# Designing a minibinder for a DUF982 protein

The surface this binder covers is mostly helical, with exposed hydrophobic and aromatic side chains set among charged ones. It belongs to a DUF982 domain-containing protein from Mesorhizobium.

Target sequence: MLWFSPAVTIKAAPGRMRDVNSVEGALEAMRGWPVRPKLRAAYVICAEVFDGTKTVDDARKAFVSAAKEAGAYRDG

Starting binder, 90 residues: NEEEEEEEESFIFNTMLKFLLYKILSREEGSSEEEIREDMREIFSLIRKRPDKSEELKERILRFLRENPGLSSEEKYEAIKRMIEEVVNQ

Computed backbone of the complex, before any changes:
């Protein structure tokens, strides 16, 4: 499992939050969001993590950007 | 516009295919992260040899997974690898 450090908190549904702690969890969350530029970049970077050319932290940062774009990001 | 549509379709499916294969490989007992990445590189190097077949492979792999949810990770991996080899060598 490719773990985020720290986890990213997002809005999973109205009034419900979840912590996303891995690239797998990020991909699952992103499937529910509309395709926009940051989401597109996050998918590409996640693929590059699987290729070994990007780090998990790169994917985490990209996921945070995608979550903000989708309006789902929660800053603690 | 056509480049954006093709790019969107390609990057999402490419990432989701990599995720599915990673998930399958990571559930095998005894697999290390390095072994998983090596297997992933091998598979995608095969796919890259025949980019003209990528759409056919995407459809076949997704259909196979949808139709066979009860197979073990080893059975899924072997079937998918065989499927890729068959299509790439056509």
């Amino acid at each position: 499992m490719l773990w985020f450090s720290p986890a990213v908190t997002i809005k999973a549904a109205p009034g419900r939050m979840r912590d996303v702690n891995s690239v797998e969890g990020a991909l699952e969350a992103m499937r529910g969001w509309p395709v926009r530029p940051k989401l597109r970049a996050a998918y590409v970077i996640c693929a590059e993590v699987f290729d070994g050319t990007k780090t998990v932290d790169d994917a985490r940062k990209a996921f945070v950007s995608a979550a903000k774009e989708a309006g789902a990001y929660r800053d603690g | 516009n056509e480049e954006e549509e093709e790019e969107e379709e390609s990057f999402i499916f490419n990432t989701m295919l990599k995720f599915l294969l990673y998930k399958i490989l990571s559930r095998e007992e005894g697999s290390s992260e390095e072994e998983i990445r090596e297997d992933m590189r091998e598979i995608f190097s095969l796919i890259r040899k025949r980019p003209d077949k990528s759409e056919e492979l995407k459809e076949r792999i997704l259909r196979f997974l949808r139709e066979n949810p009860g197979l073990s990770s080893e059975e899924k991996y072997e079937a998918i690898k065989r499927m890729i080899e068959e299509v790439v060598n056509q």

All structures here are predicted, and every verdict on binding is drawn from them without measurement. Each variant is made from the best design so far, called the reference, and compared with it. Edited residues always belong to the binder.

## 1. Positions 14, 16 and 18

Binder Asn14 grazes target Ala47, Met16 rests on target Arg31, and Lys18 lies against target Ala47 and Phe50 while forming a salt bridge with Asp51. What do asparagine 14 to aspartate, methionine 16 to leucine and lysine 18 to arginine do to predicted binding?

They impair it. The variant has no reliable placement on the target, so no single edit can be blamed. The starting design remains the reference.

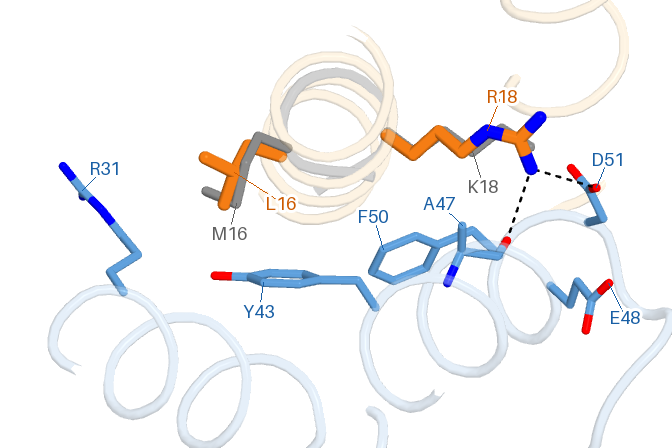
Lysine 18 to arginine and methionine 16 to leucine, with old side chains gray, new ones orange, and target residues, including Arg31, Phe50 and Asp51, blue. Only one of the repeated predictions is pictured each time, with dashes for its possible hydrogen bonds; the text follows the consensus of the predictions, so the two can differ.

## 2. Positions 8 and 19

Glu8 touches target Val35, and Phe19 covers target Glu24, Leu27 and Phe50. Is modelled binding worse or better with glutamate 8 to tryptophan and phenylalanine 19 to tryptophan?

Neither; it is about the same, and the reference stays. Trp8 meets target Arg40 and Tyr43, while Trp19 reaches Leu2, Val23 and Val49 and hydrogen-bonds to the Cys46 backbone. The binder shifts and its Thr15 loses a hydrogen bond to the target's Tyr43 backbone, so gains and losses may cancel.

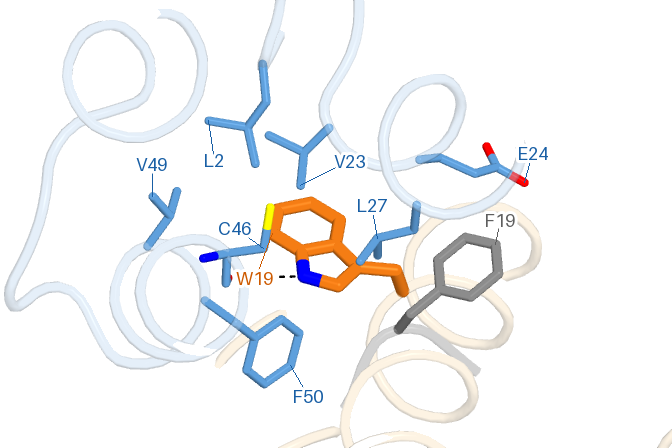
Phenylalanine 19 to tryptophan, among target Leu2, Val23, Leu27, Cys46 and Phe50.

## 3. Positions 15, 22 and 37

Thr15 sits against target Leu27, Tyr43 and Ala47, Tyr22 against Leu2 and Phe50, and Arg37 skims Val49, Phe50 and Gly52. Would threonine 15 to isoleucine, tyrosine 22 to isoleucine and arginine 37 to leucine be expected to raise or lower binding?

Lower it sharply, most likely. No dependable complex emerges, and the edits are dropped. Isoleucine lacks threonine's hydroxyl for bonding to the target backbone, though either other edit could be responsible.

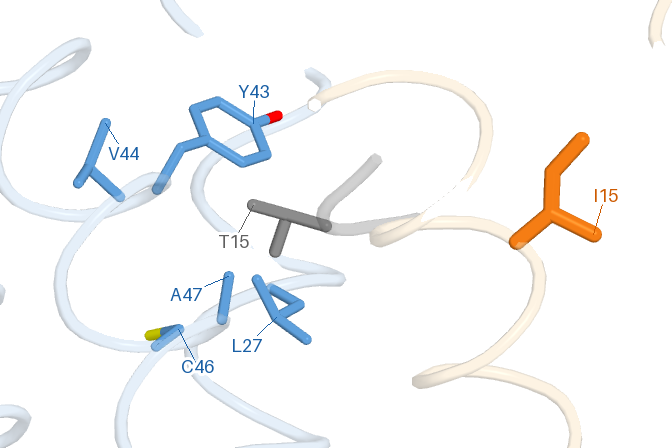
Threonine 15 to isoleucine, overlaid on the reference pose beside target Leu27, Tyr43 and Ala47.

## 4. Positions 8, 19 and 37

Glu8 contacts target Val35, Phe19 contacts Glu24, Leu27 and Phe50, and Arg37 only brushes the target. Are glutamate 8 to aspartate, phenylalanine 19 to methionine and arginine 37 to histidine likely to hurt the interaction?

No, they are predicted to help, and this variant becomes the reference. Asp8 adds a salt bridge to target Arg40, Met19 keeps phenylalanine's partners, and His37 settles against target Asp51 and Gly52. Binder Lys23 also pairs with target Glu24. Both charge pairing and closer packing may contribute.

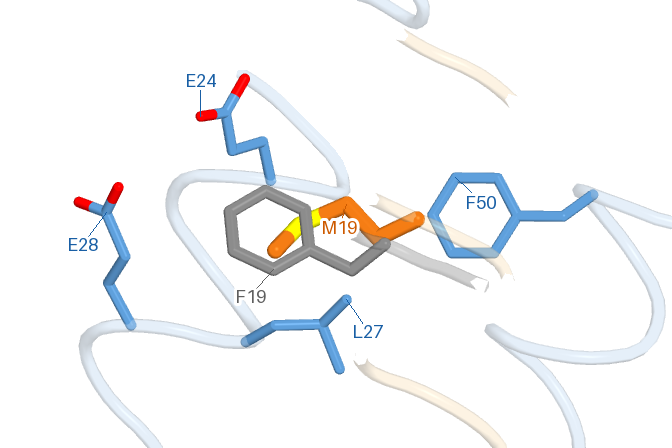
Phenylalanine 19 to methionine, with target Glu24, Leu27, Glu28 and Phe50.

## 5. Position 37

His37 lies against target Asp51 and Gly52. Does histidine 37 to arginine weaken or strengthen computed binding?

It weakens it, so histidine stays. Arginine makes only glancing contact with target Val49 and Gly52. The compact ring probably fits this helix end better than a long, flexible chain, which suggests it supplies part of the previous gain.

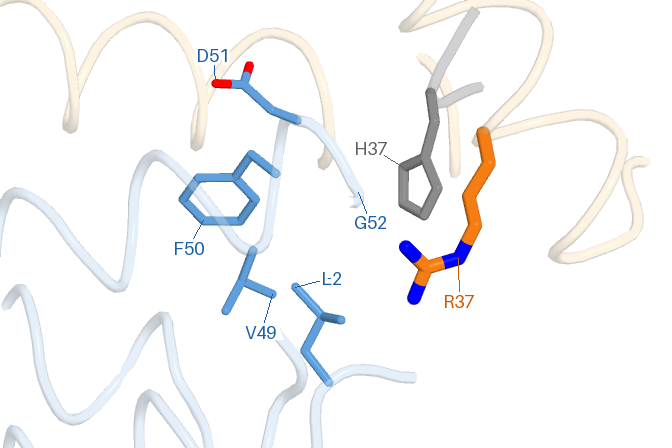
Histidine 37 to arginine, near target Val49, Asp51 and Gly52.

## 6. Position 22

Tyr22 leans on target Leu2 and Phe50. Does tyrosine 22 to valine undermine what the reference is predicted to do well?

Yes, severely, and the edit is discarded. The binder can no longer be placed with confidence. A short, branched side chain probably cannot replace a ring against Phe50, which also fits the result with isoleucine in variant 3.

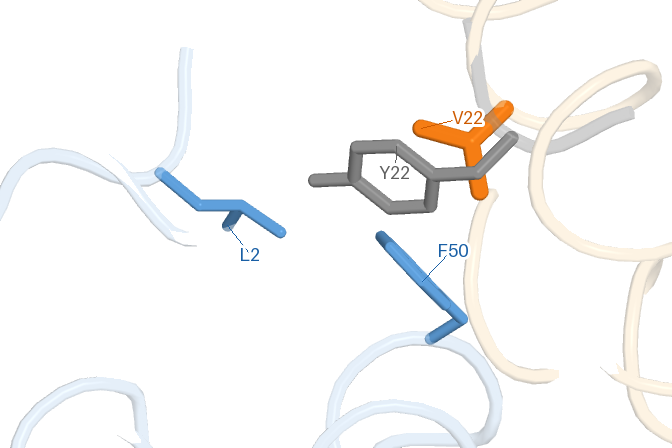
Tyrosine 22 to valine, overlaid on the reference pose beside target Leu2 and Phe50.

## 7. Position 12

Ile12 packs against target Tyr43. What does isoleucine 12 to glutamine do to predicted binding?

It impairs it, so isoleucine stays. Gln12 finds no lasting partner, the binder shifts, and its Met16 leaves target Leu27. A polar amide seems a poor substitute for hydrocarbon beside the tyrosine ring.

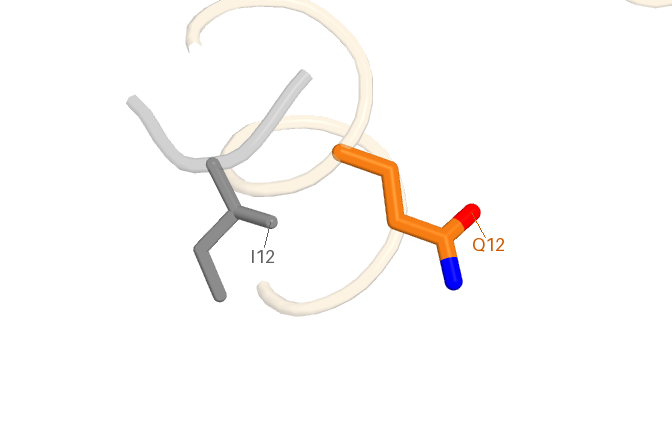
Isoleucine 12 to glutamine, with the old binder laid onto the new pose.

## 8. Positions 18 and 22

Lys18 touches target Ala47 and Phe50 and pairs with Asp51, while Tyr22 meets Leu2 and Phe50. Is modelled binding worse or better with lysine 18 to methionine and tyrosine 22 to histidine?

Far better, making this the new reference. Both new side chains rest on target Phe50. On the binder's second helix, Met40 and Arg41 now reach target Asp51, and Phe44 reaches target Ala47. Removing lysine may free Asp51 for that helix while histidine preserves a ring at 22, but neither edit is tested alone.

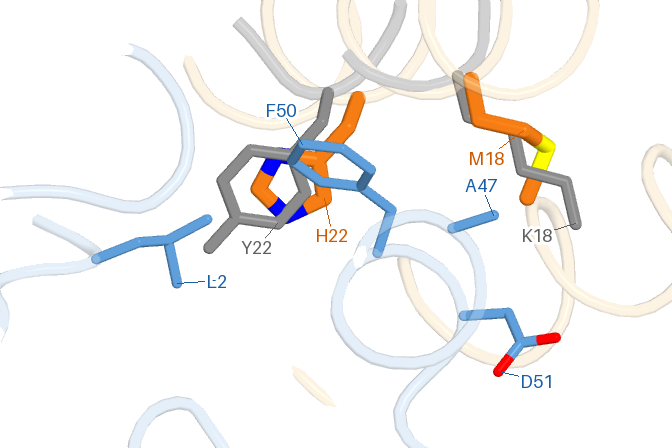
Lysine 18 to methionine and tyrosine 22 to histidine, with target Leu2, Ala47, Phe50 and Asp51.

## 9. Position 8

Asp8 holds target Arg40 through a salt bridge and a backbone hydrogen bond. Would aspartate 8 to tyrosine be expected to raise or lower binding?

Neither; it likely changes little, and aspartate is kept. Tyr8 lies against target Val35 instead, so nonpolar packing may make up for the lost charge pair.

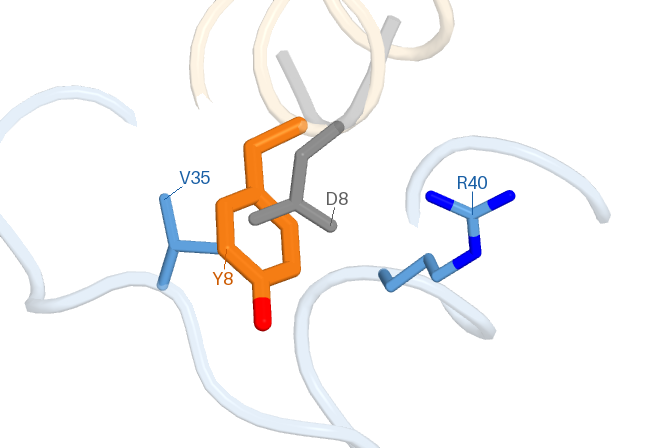
Aspartate 8 to tyrosine, beside target Val35 and Arg40.

## 10. Positions 8 and 18

Asp8 pairs with target Arg40, and Met18 touches target Phe50. Are aspartate 8 to tryptophan and methionine 18 to tyrosine likely to hurt the interaction?

Yes, the predicted loss is large, and neither is kept. Trp8 spreads over target Val35, Arg40 and Tyr43, and Tyr18 retains Phe50. However, binder Phe11 loses Val35 and Arg40, and Thr15 loses its hydrogen bond. Since variants 2 and 9 tolerate rings at 8, Tyr18 or the combined bulk is the likelier cause.

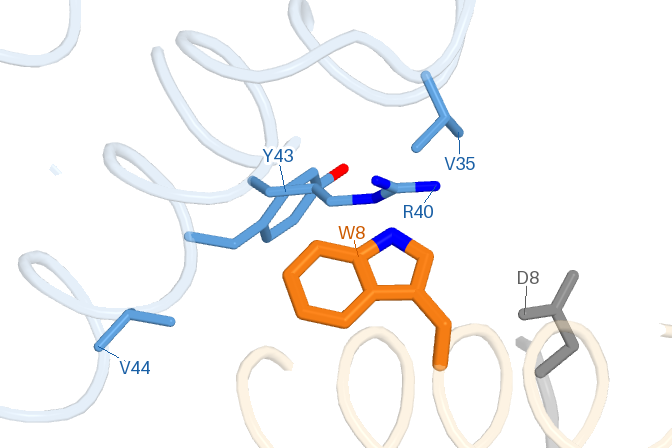
Aspartate 8 to tryptophan near target Val35, Arg40 and Tyr43, with the old binder laid onto the new pose.

## 11. Position 11

Phe11 spans target Val35, Arg40 and Tyr43. Does phenylalanine 11 to isoleucine weaken or strengthen computed binding?

It strengthens it, and the variant becomes the reference. Ile11 touches only Arg40, while binder Asp8 regains target Val35. The smaller side chain may let the helix seat more comfortably, though the contacts alone do not explain the gain.

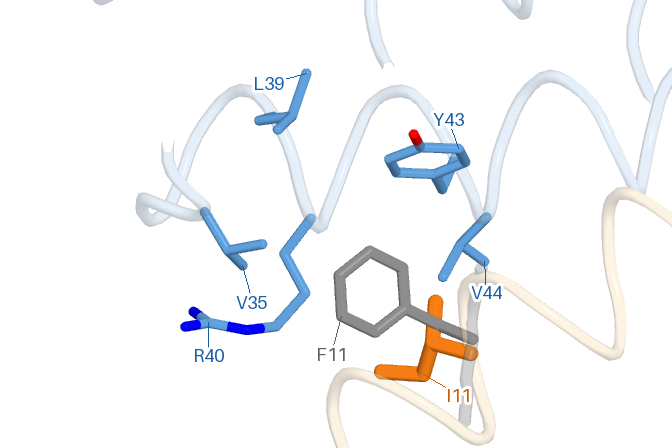
Phenylalanine 11 to isoleucine, among target Val35, Arg40 and Tyr43.

## 12. Positions 12 and 48

Ile12 rests on target Tyr43, and Arg48 grazes target Val44 and Glu48. Do isoleucine 12 to leucine and arginine 48 to glutamine undermine the reference's predicted binding?

Yes, and both are dropped. Leu12 keeps Tyr43 and adds target Val35, but Gln48 has no stable contact, and binder Arg41 loses target Thr53. Either the altered branching at 12 or the loss of positive charge near Glu48 could be the cause.

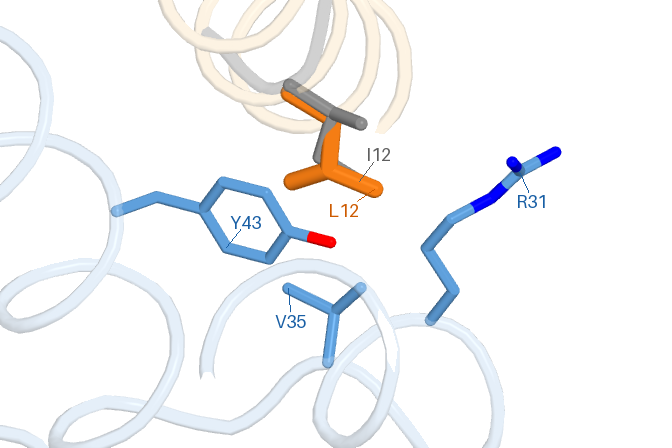
Isoleucine 12 to leucine, with target Arg31, Val35 and Tyr43.

## 13. Positions 40, 60 and 77

Met40 lies against target Phe50 and Asp51, whereas Arg60 and Tyr77 have no regular target partner. What do methionine 40 to valine, arginine 60 to glutamate and tyrosine 77 to phenylalanine do to predicted binding?

They impair it greatly, and the reference stands. Val40 keeps only Phe50, binder Arg41 loses target Thr53, and binder Phe44 loses target Ala47. Valine may be too short here, although the other edits could affect the binder's fold.

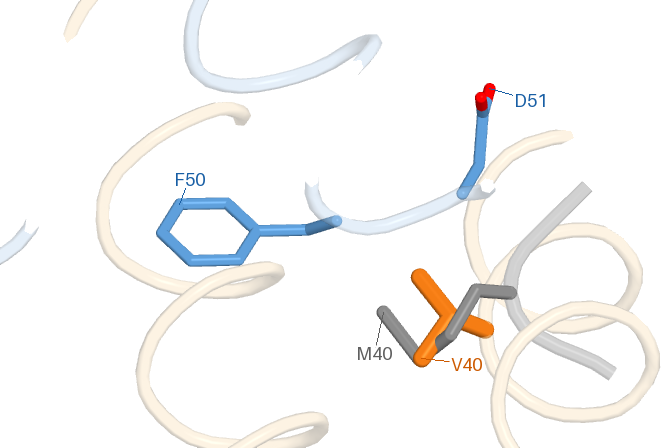
Methionine 40 to valine, beside target Phe50 and Asp51.

## 14. Positions 4 and 40

Glu4 makes no persistent target contact, and Met40 touches target Phe50 and Asp51. Is modelled binding worse or better with glutamate 4 to glutamine and methionine 40 to valine?

Far worse, so neither is adopted. Gln4 brushes target Arg40, and Val40 keeps only Asp51. The same Arg41 and Phe44 contacts disappear, pointing to the shared valine edit.

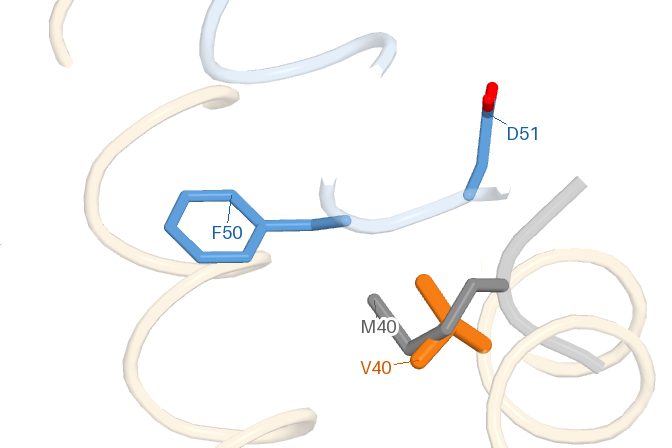
Methionine 40 to valine, with target Phe50 and Asp51.

## 15. Positions 18 and 41

Met18 touches target Phe50, while Arg41 packs against target Asp51 and Thr53 and hydrogen-bonds to the Asp51 backbone. Would methionine 18 to histidine and arginine 41 to lysine be expected to raise or lower binding?

Lower it by a wide margin, leaving the reference unchanged. His18 contacts target Ala47, Phe50 and Asp51, Lys41 scarcely reaches arginine's partners, and binder Phe44 loses Ala47. Histidine may crowd out the second helix, or lysine may lack the reach and bonding geometry of arginine.

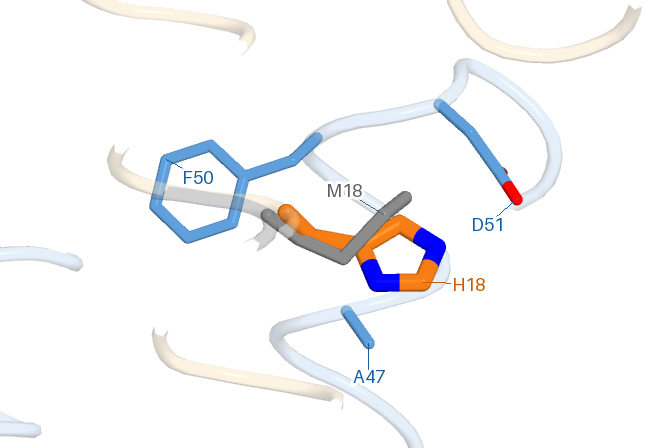
Methionine 18 to histidine, near target Ala47, Phe50 and Asp51.

## 16. Positions 14, 24 and 40

Asn14 and Ile24 have no consistent target contact, and Met40 meets target Phe50 and Asp51. Are asparagine 14 to histidine, isoleucine 24 to valine and methionine 40 to valine likely to hurt the interaction?

Yes, predicted binding falls steeply, and the edits are rejected. His14 skims target Ala47, neither valine holds a target contact, and binder Arg41 and Phe44 again lose target Thr53 and Ala47. Val40 is never tested alone, but the repeated pattern suggests that methionine's length helps seat the second helix.

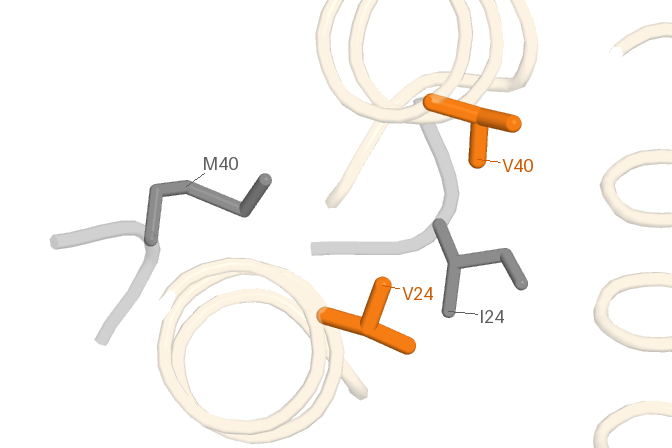
Methionine 40 to valine and isoleucine 24 to valine, with the old binder laid onto the new pose.

## What this target wants

The best design is variant 11, predicted to bind far better than the start. It carries Asp8, Met19 and His37 from variant 4, Met18 and His22 from variant 8, and its own Ile11.

Final binder: NEEEEEEDESIIFNTMLMMLLHKILSREEGSSEEEIHEDMREIFSLIRKRPDKSEELKERILRFLRENPGLSSEEKYEAIKRMIEEVVNQ

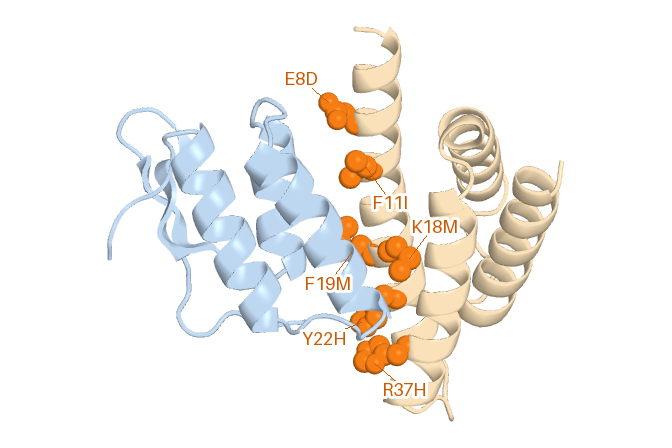
The final complex, with the target pale blue, the binder pale orange, and side chains that differ from the start as orange spheres.

On the binder's first helix, the predictions favor medium-sized nonpolar side chains: Ile11 against target Arg40, Ile12 against Tyr43, Met16 against Leu27, and Met18 and Met19 around Phe50, joined there by a ring at 22. Binder Thr15 supplies a hydrogen bond to the target's Tyr43 backbone. Salt bridges flank this strip, from Asp8 to target Arg40 and from Lys23 to target Glu24, although tyrosine serves about as well at 8.

On the second helix, they favor a compact His37 and long Met40 and Arg41 side chains around target Asp51, with Phe44 on target Ala47.

The predictions argue directly against glutamine at 12, valine at 22 and arginine at 37. From combined edits, they point repeatedly against valine at 40, and less certainly against rings at 18, isoleucine at 15 and lysine at 41. Extra contacts at one position do not ensure a predicted gain, and the favored designs keep both helices against the target.